The starting design is an 87-residue minibinder that rests its third helix against NADH-quinone oxidoreductase subunit C from a Candidatus Bathyarchaeota archaeon. None of these binders has been made or tested; every structure and binding effect is computed.

Target sequence: MSEKEIVDKLKQNVGSKYVWETLIPRAGKVFVGIDKEKLEDAIRFLKTDGFTHLSAITGLETEDWIELLYHLSREDVLLTIRVRLPLNEPVIPSITNHIPGATLYEQEIHDLLGVNFEGHPNLAPLILPDDWPKNDYPLRKGRVEEKNKRS

Starting binder: SRTERIIASLRELLALVEQEEDEDDEVIKASLVNDERGRREIDYKMTMKQFKEKVRKTLSDVENGKEVDEDDLFLLGRVLDAYLIDN

Structure prediction before any mutation:
């Protein structure tokens, strides 16, 4: 049960050039940053390695990208996949075909950050109240960009 | 200033890792970096005890104006970020 062995196998399965970060900050915790195009490959592999529980999908916007965090677990290890999306085209494949439990998490991220999950079974265009500001996703940087000017 | 921000970050990291037990198991603090300067690899292997000593040493060195390895600062920043993400 080695965190390093999990990382090494994941890198072999995804291709090392598509992995931009690996980190084991403490026993039982793993972070792996991968290119979004390899997300489905990573999920498929991790399921075969016993990571069958998706605890959450979280997300945030930085000045340079939207970052999504997929928090997976097995009995002895918490593993977080980090992926980055361009701010102007935040599109990524849905993982619901691999993990049906992702359905509501992906919908929440879509509603809050405007990320388009390709192939999501129920992802309709965002429906907002008529008085909702256009392009105002609650967590999108459009509002944070003004705060980040911190003159 | 950059120095003040580095010191604040190292103090925060130290406070977080001091709560961890000094187990003899090695943790791997390796990181791949993909930033504006390109991709590079930083590969560290150390125990939690050794990691705490690295944080303490690095903080002391920055506080005393001593030269510090930029790869160490990068690694320590990534570990801090990982702890903050988990909270």

Along that helix, binder Val79, Ala82, Tyr83 and Ile85 cover a hydrophobic patch formed by target Leu23, Pro25, Phe31 and Leu69. Salt bridges surround it: binder Arg78 pairs with target Glu21, binder Asp81 with target Arg82, and binder Asp86 with target Arg26 and Lys29. Each step makes one change to the reference, the best binder so far.

## Step 1: E20K

Q: Does E20K weaken or strengthen the binder's grip?

A: It greatly weakens the predicted grip. Binder Glu20 sits in a loop and grazes target Arg26. With lysine there, no reliable pose emerges, perhaps because two positive charges would meet.

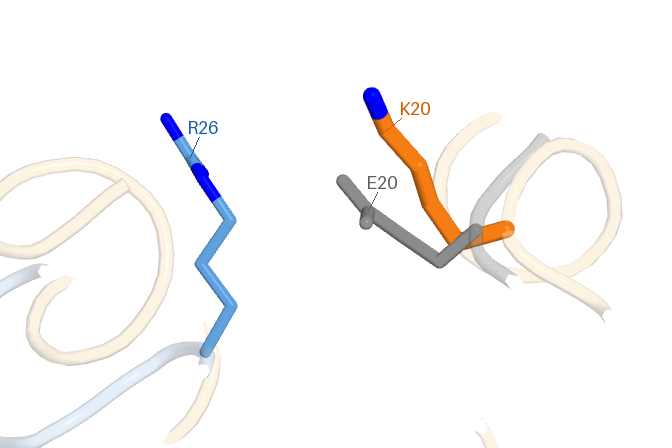
E20K laid onto the earlier pose near target Arg26, with the old side chain gray, the new one orange and target residues blue. Dashes in these pictures mark polar contacts in a single prediction; the discussion ignores those that don't recur across predictions.

## Step 2: E20D

Q: Is predicted binding worse or better with E20D?

A: Far worse. Aspartate keeps the negative charge, yet the binder's placement again becomes uncertain. Reaching target Arg26 may take glutamate's length as well as its charge.

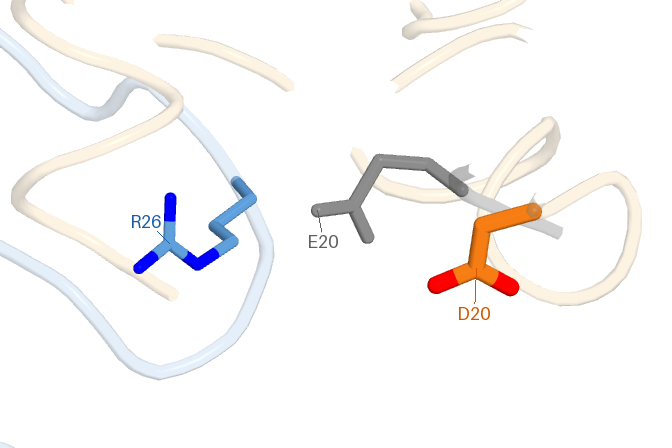
E20D laid onto the earlier pose, beside target Arg26.

## Step 3: Y83H

Q: Verdict on Y83H?

A: Highly detrimental in the prediction. Tyr83, on the binder's third helix, lies against target Pro25 and Arg26. Histidine yields no dependable pose, possibly because its smaller, more polar ring covers the proline poorly.

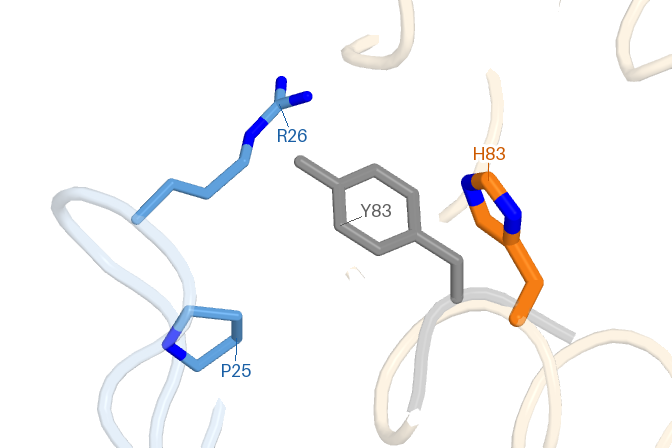
Y83H with target Pro25 and Arg26.

## Step 4: K29F

Q: If you tried K29F, what would you anticipate?

A: A large predicted improvement, making this the new reference. On the binder's first strand, Lys29 only brushes target Leu23 and Ile24, whereas Phe29 nestles against target Leu23 and Pro25. A nonpolar ring plausibly suits this patch better than a charge.

Its neighbors join in: binder Val27 meets target Pro25, binder Ser31 meets target Glu21, and binder Ala30 forms a backbone hydrogen bond with target Thr22. Binder Ala82 gives up its contact with target Pro25.

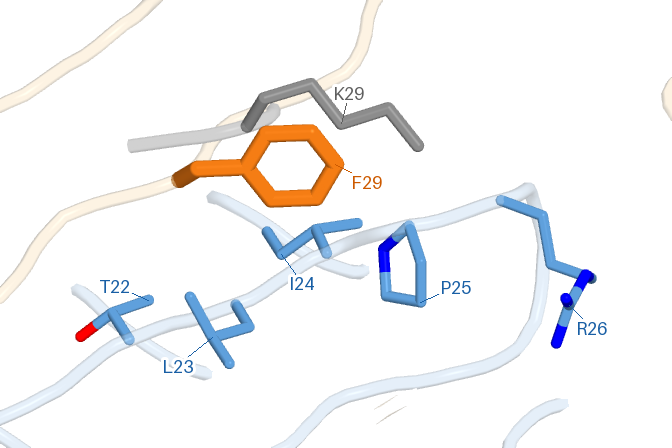
K29F beside the target stretch from Thr22 to Arg26.

## Step 5: E26P

Q: Does E26P loosen or tighten the hold on the target?

A: It loosens the modelled hold sharply. Binder Glu26, on the first strand, skims target Met1, while proline finds no lasting partner. So faint a contact hardly explains the drop.

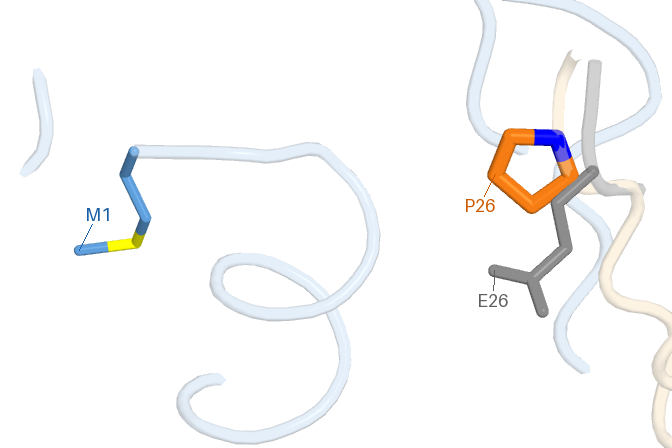
E26P near target Met1.

## Step 6: R78Y

Q: Is binding expected to be worse or better with R78Y?

A: Much worse. Arg78, on the binder's third helix, makes a salt bridge with target Glu21 despite lying near the like charges of target Arg82 and Arg84. Tyrosine leaves the pose unresolved, suggesting that the bridge outweighs any repulsion.

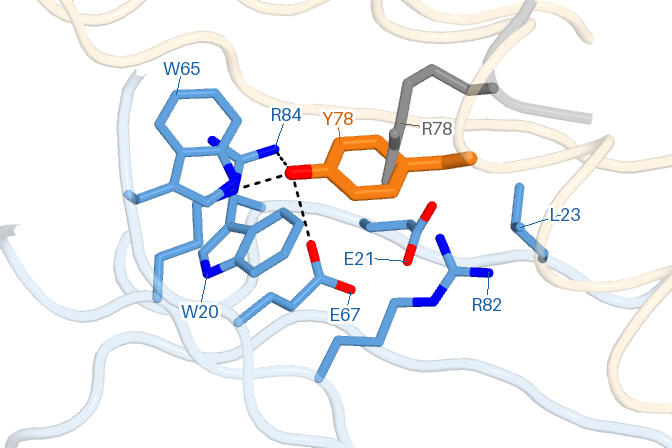
R78Y among target residues including Glu21, Arg82 and Arg84.

## Step 7: D43T

Q: Verdict on D43T?

A: Beneficial in the prediction, so it joins K29F in the reference. Neither aspartate nor threonine holds a target contact from this spot on the binder's second strand, leaving the gain unexplained.

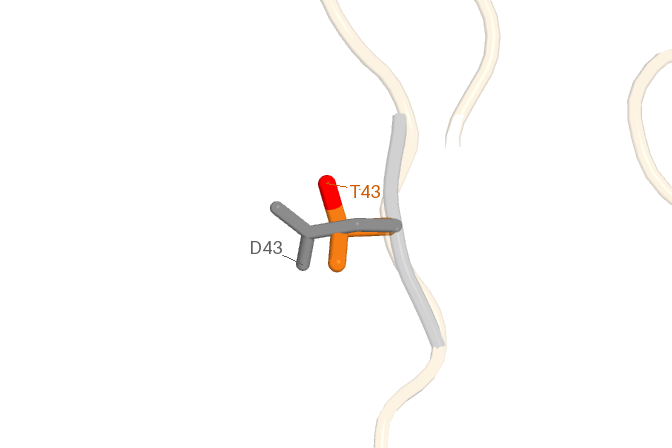
D43T, with no target residue close enough to draw.

## Step 8: D81V

Q: What would you expect from D81V?

A: A decline in computed binding. The binder's third helix loses the salt bridge from Asp81 to target Arg82, which valine only grazes. A new contact between binder Phe29 and target Ile24 apparently cannot compensate.

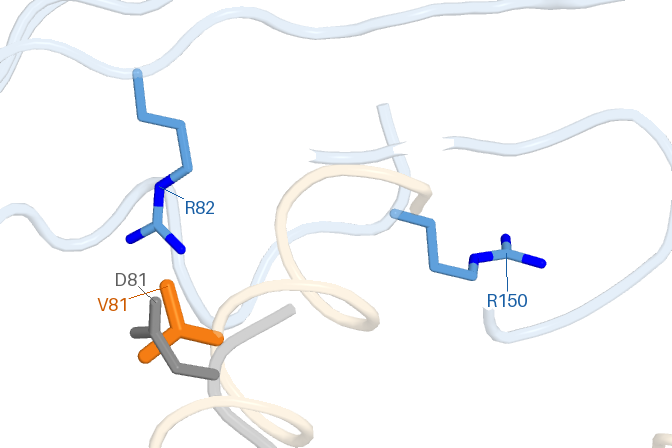
D81V with target Arg82 and Arg150.

## Step 9: E26P

Q: With Thr43 now in the binder, does E26P weaken or strengthen the grip?

A: Neither; the predicted grip is essentially unchanged, and the reference keeps Glu26. Proline again loses the glancing contact with target Met1. The contacts do not reveal why the same change costs so much in step 5.

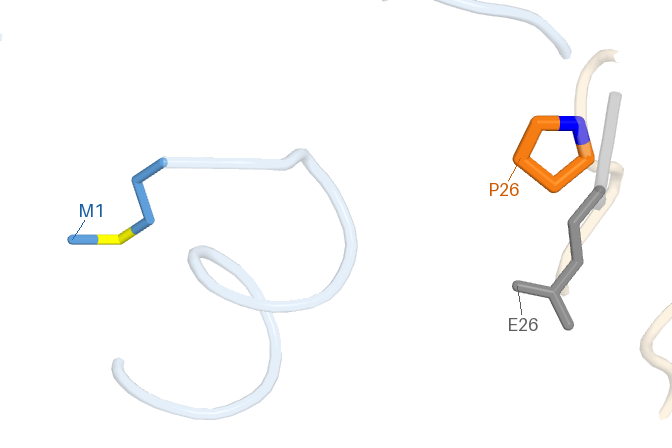
E26P beside target Met1.

## Step 10: I28T

Q: Is modelled binding worse or better with I28T?

A: Worse. Ile28, on the binder's first strand, leans on target Lys4 and Ile24. Threonine retains the packing and backbone hydrogen bond with Ile24 but lets go of Lys4, which now pairs with binder Glu26. The larger nonpolar side chain seems worth more than that new salt bridge.

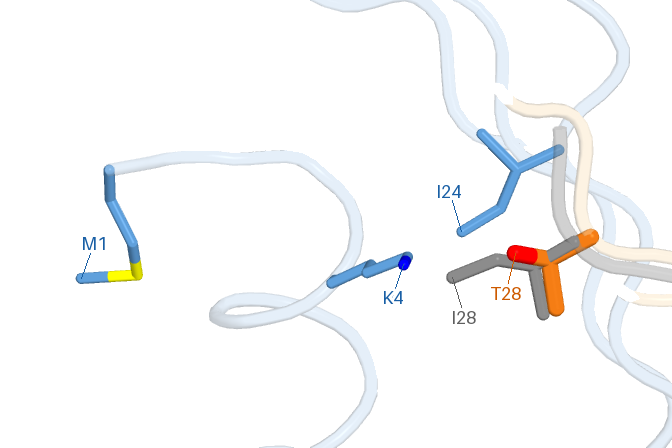
I28T with target Met1, Lys4 and Ile24.

## Step 11: Y83D

Q: Verdict on Y83D?

A: Predicted to be severely detrimental. Binder Tyr83 covers target Pro25 in the reference, and aspartate gives no convincing pose. Together with the histidine result, this suggests a need for a large, mostly nonpolar surface.

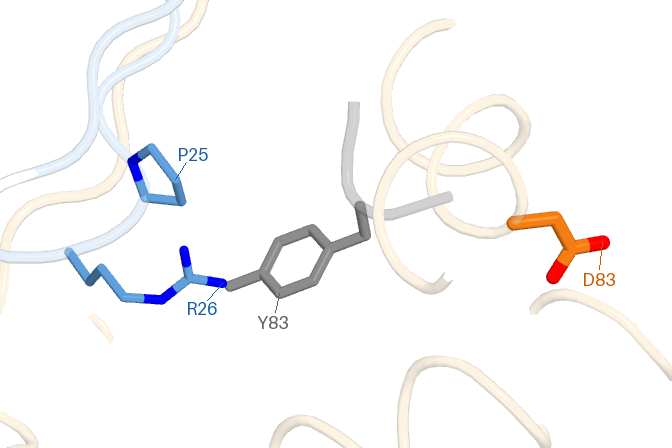
Y83D laid onto the earlier pose, with target Pro25 and Arg26.

## Step 12: F29L

Q: If you tried F29L, what outcome would you anticipate?

A: A predicted decline. Leucine still touches target Leu23 but misses Pro25, probably because it lacks the ring's span. Binder Asp86 also loses contact with target Phe31, although binder Tyr83 gains a hydrogen bond to the target's Pro25 backbone and a contact with its Arg26.

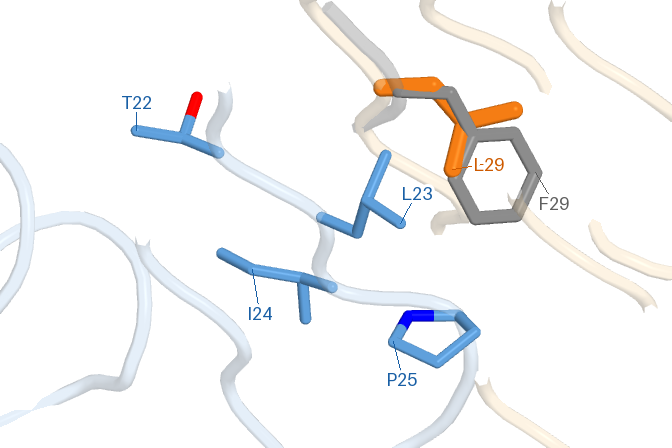
F29L beside target Thr22, Leu23, Ile24 and Pro25.

## Step 13: S31L

Q: Does S31L weaken or strengthen the hold?

A: It weakens the computed hold greatly. Ser31, on the binder's first strand, hydrogen-bonds to target Glu21; leucine can only rest against it. Binder Arg78 and Asp86 lose their packing against target Glu21 and Phe31, respectively. These losses seem to outweigh a new hydrogen bond from binder Tyr83 to the target's Pro25 backbone.

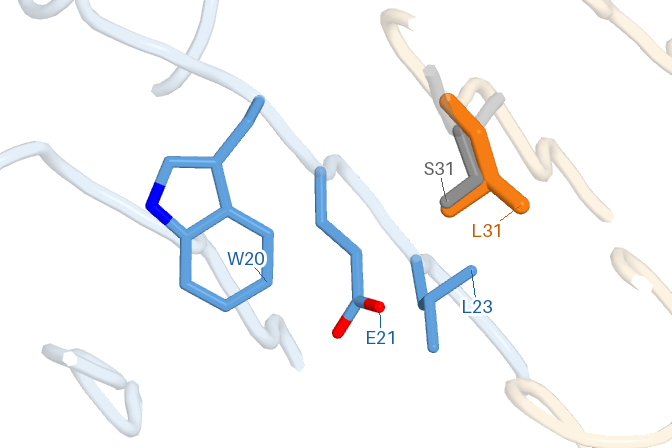
S31L with target Trp20, Glu21 and Leu23.

## Step 14: F29Y

Q: Is predicted binding worse or better with F29Y?

A: Far worse. Binder Tyr29 leaves target Leu23 and Pro25 for Lys4 and Ile24, making a backbone hydrogen bond with the latter. Those contacts belong to binder Ile28 in the reference, so the strand appears to slip by one residue. The added hydroxyl may be unwelcome on the hydrophobic patch.

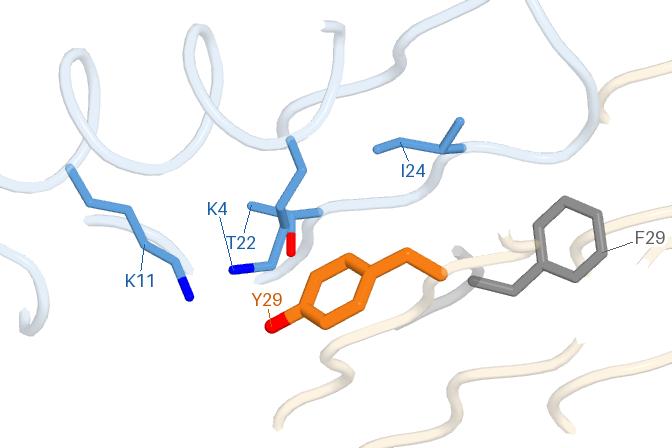
F29Y with the old binder laid onto the new pose, near target Lys4, Lys11, Thr22 and Ile24.

## Step 15: E26M

Q: Verdict on E26M?

A: Strongly detrimental in the model. The light touch on target Met1 disappears and the binder moves, breaking the bridge from its Asp81 to target Arg82 and the contact between its Asp86 and target Phe31. The local contacts do not explain that movement.

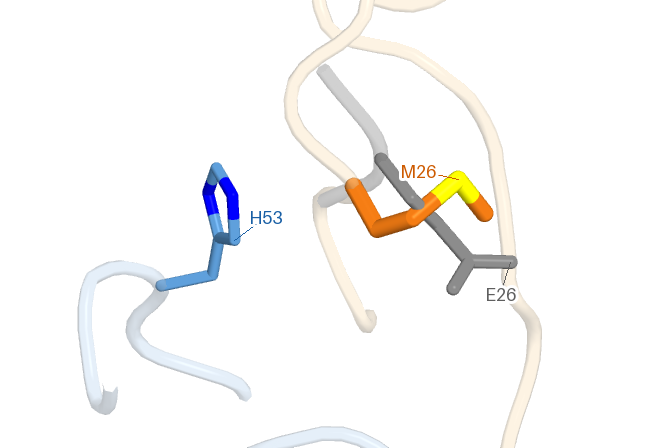
E26M with the old binder laid onto the new pose, near target His53.

## Step 16: A30T

Q: What would you expect from A30T?

A: Essentially no change in predicted binding, so the reference keeps Ala30. Either residue links the binder's first strand to target Thr22 through a backbone hydrogen bond, which probably explains the tolerance.

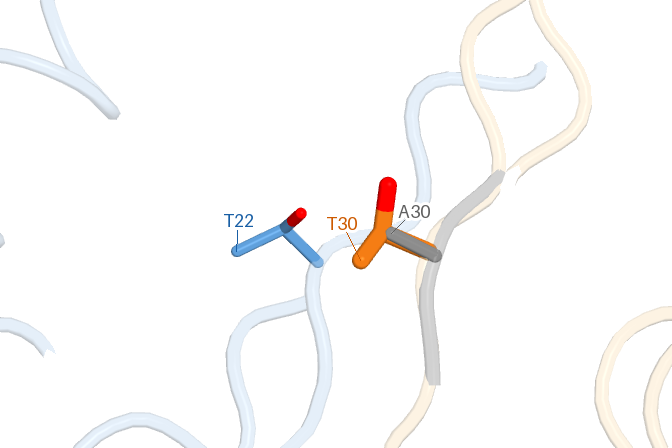
A30T beside target Thr22.

## Step 17: S31A

Q: Does S31A loosen or tighten the grip?

A: It loosens the predicted grip sharply. Alanine loses serine's hydrogen bond and packing with target Glu21, and the binder repositions. With both a small and a large nonpolar replacement faring badly, the hydroxyl looks like the important feature.

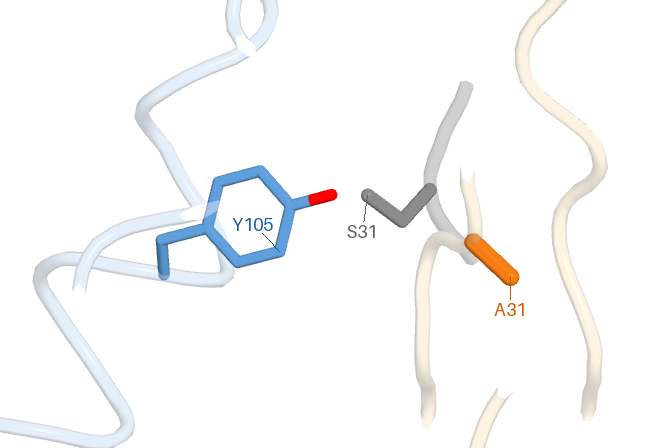
S31A with the old binder laid onto the new pose, near target Tyr105.

## What this target wants

The best design is K29F+D43T, predicted to bind far better than the start and with a confidently modelled interface.

Final binder: SRTERIIASLRELLALVEQEEDEDDEVIFASLVNDERGRREITYKMTMKQFKEKVRKTLSDVENGKEVDEDDLFLLGRVLDAYLIDN

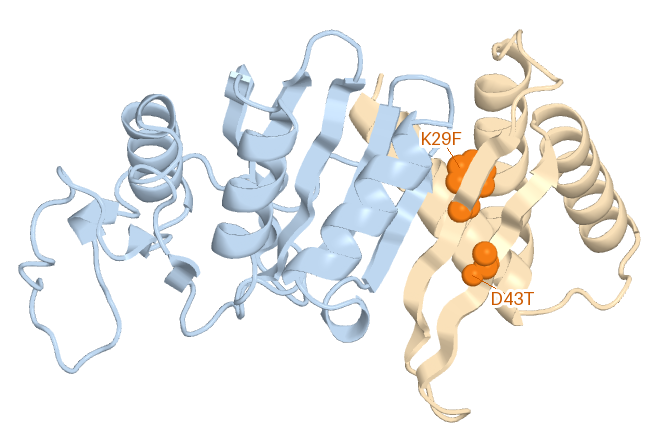
The final complex, with the target pale blue, the binder pale orange and the K29F+D43T side chains as orange spheres.

The predictions favor a strand and a helix working together. On the strand, binder Ile28, Ala30 and Leu32 pair their backbones with target Ile24, Thr22 and Trp20. The preferred binder side chains are a bulky nonpolar one at 28, phenylalanine at 29 to span target Leu23 and Pro25, and serine at 31 to hydrogen-bond with target Glu21.

On the helix, they favor binder Tyr83 over target Pro25, with binder Arg78 and Asp81 opposite target Glu21 and Arg82. In the loop, binder Glu20 ends up in a salt bridge with target Arg26. Binder Ala82, Ile85 and Asp86 cover target Phe31, and Asp86 also bridges to target Arg26 and Lys29, though no step varies these three binder positions.

The predictions argue against removing the binder's charge pairs, shortening Glu20 or reversing its charge, dropping the Ser31 hydroxyl, or putting smaller or more polar residues at 28, 29 and 83. Even binder Glu26, which hardly meets the target, is risky to replace.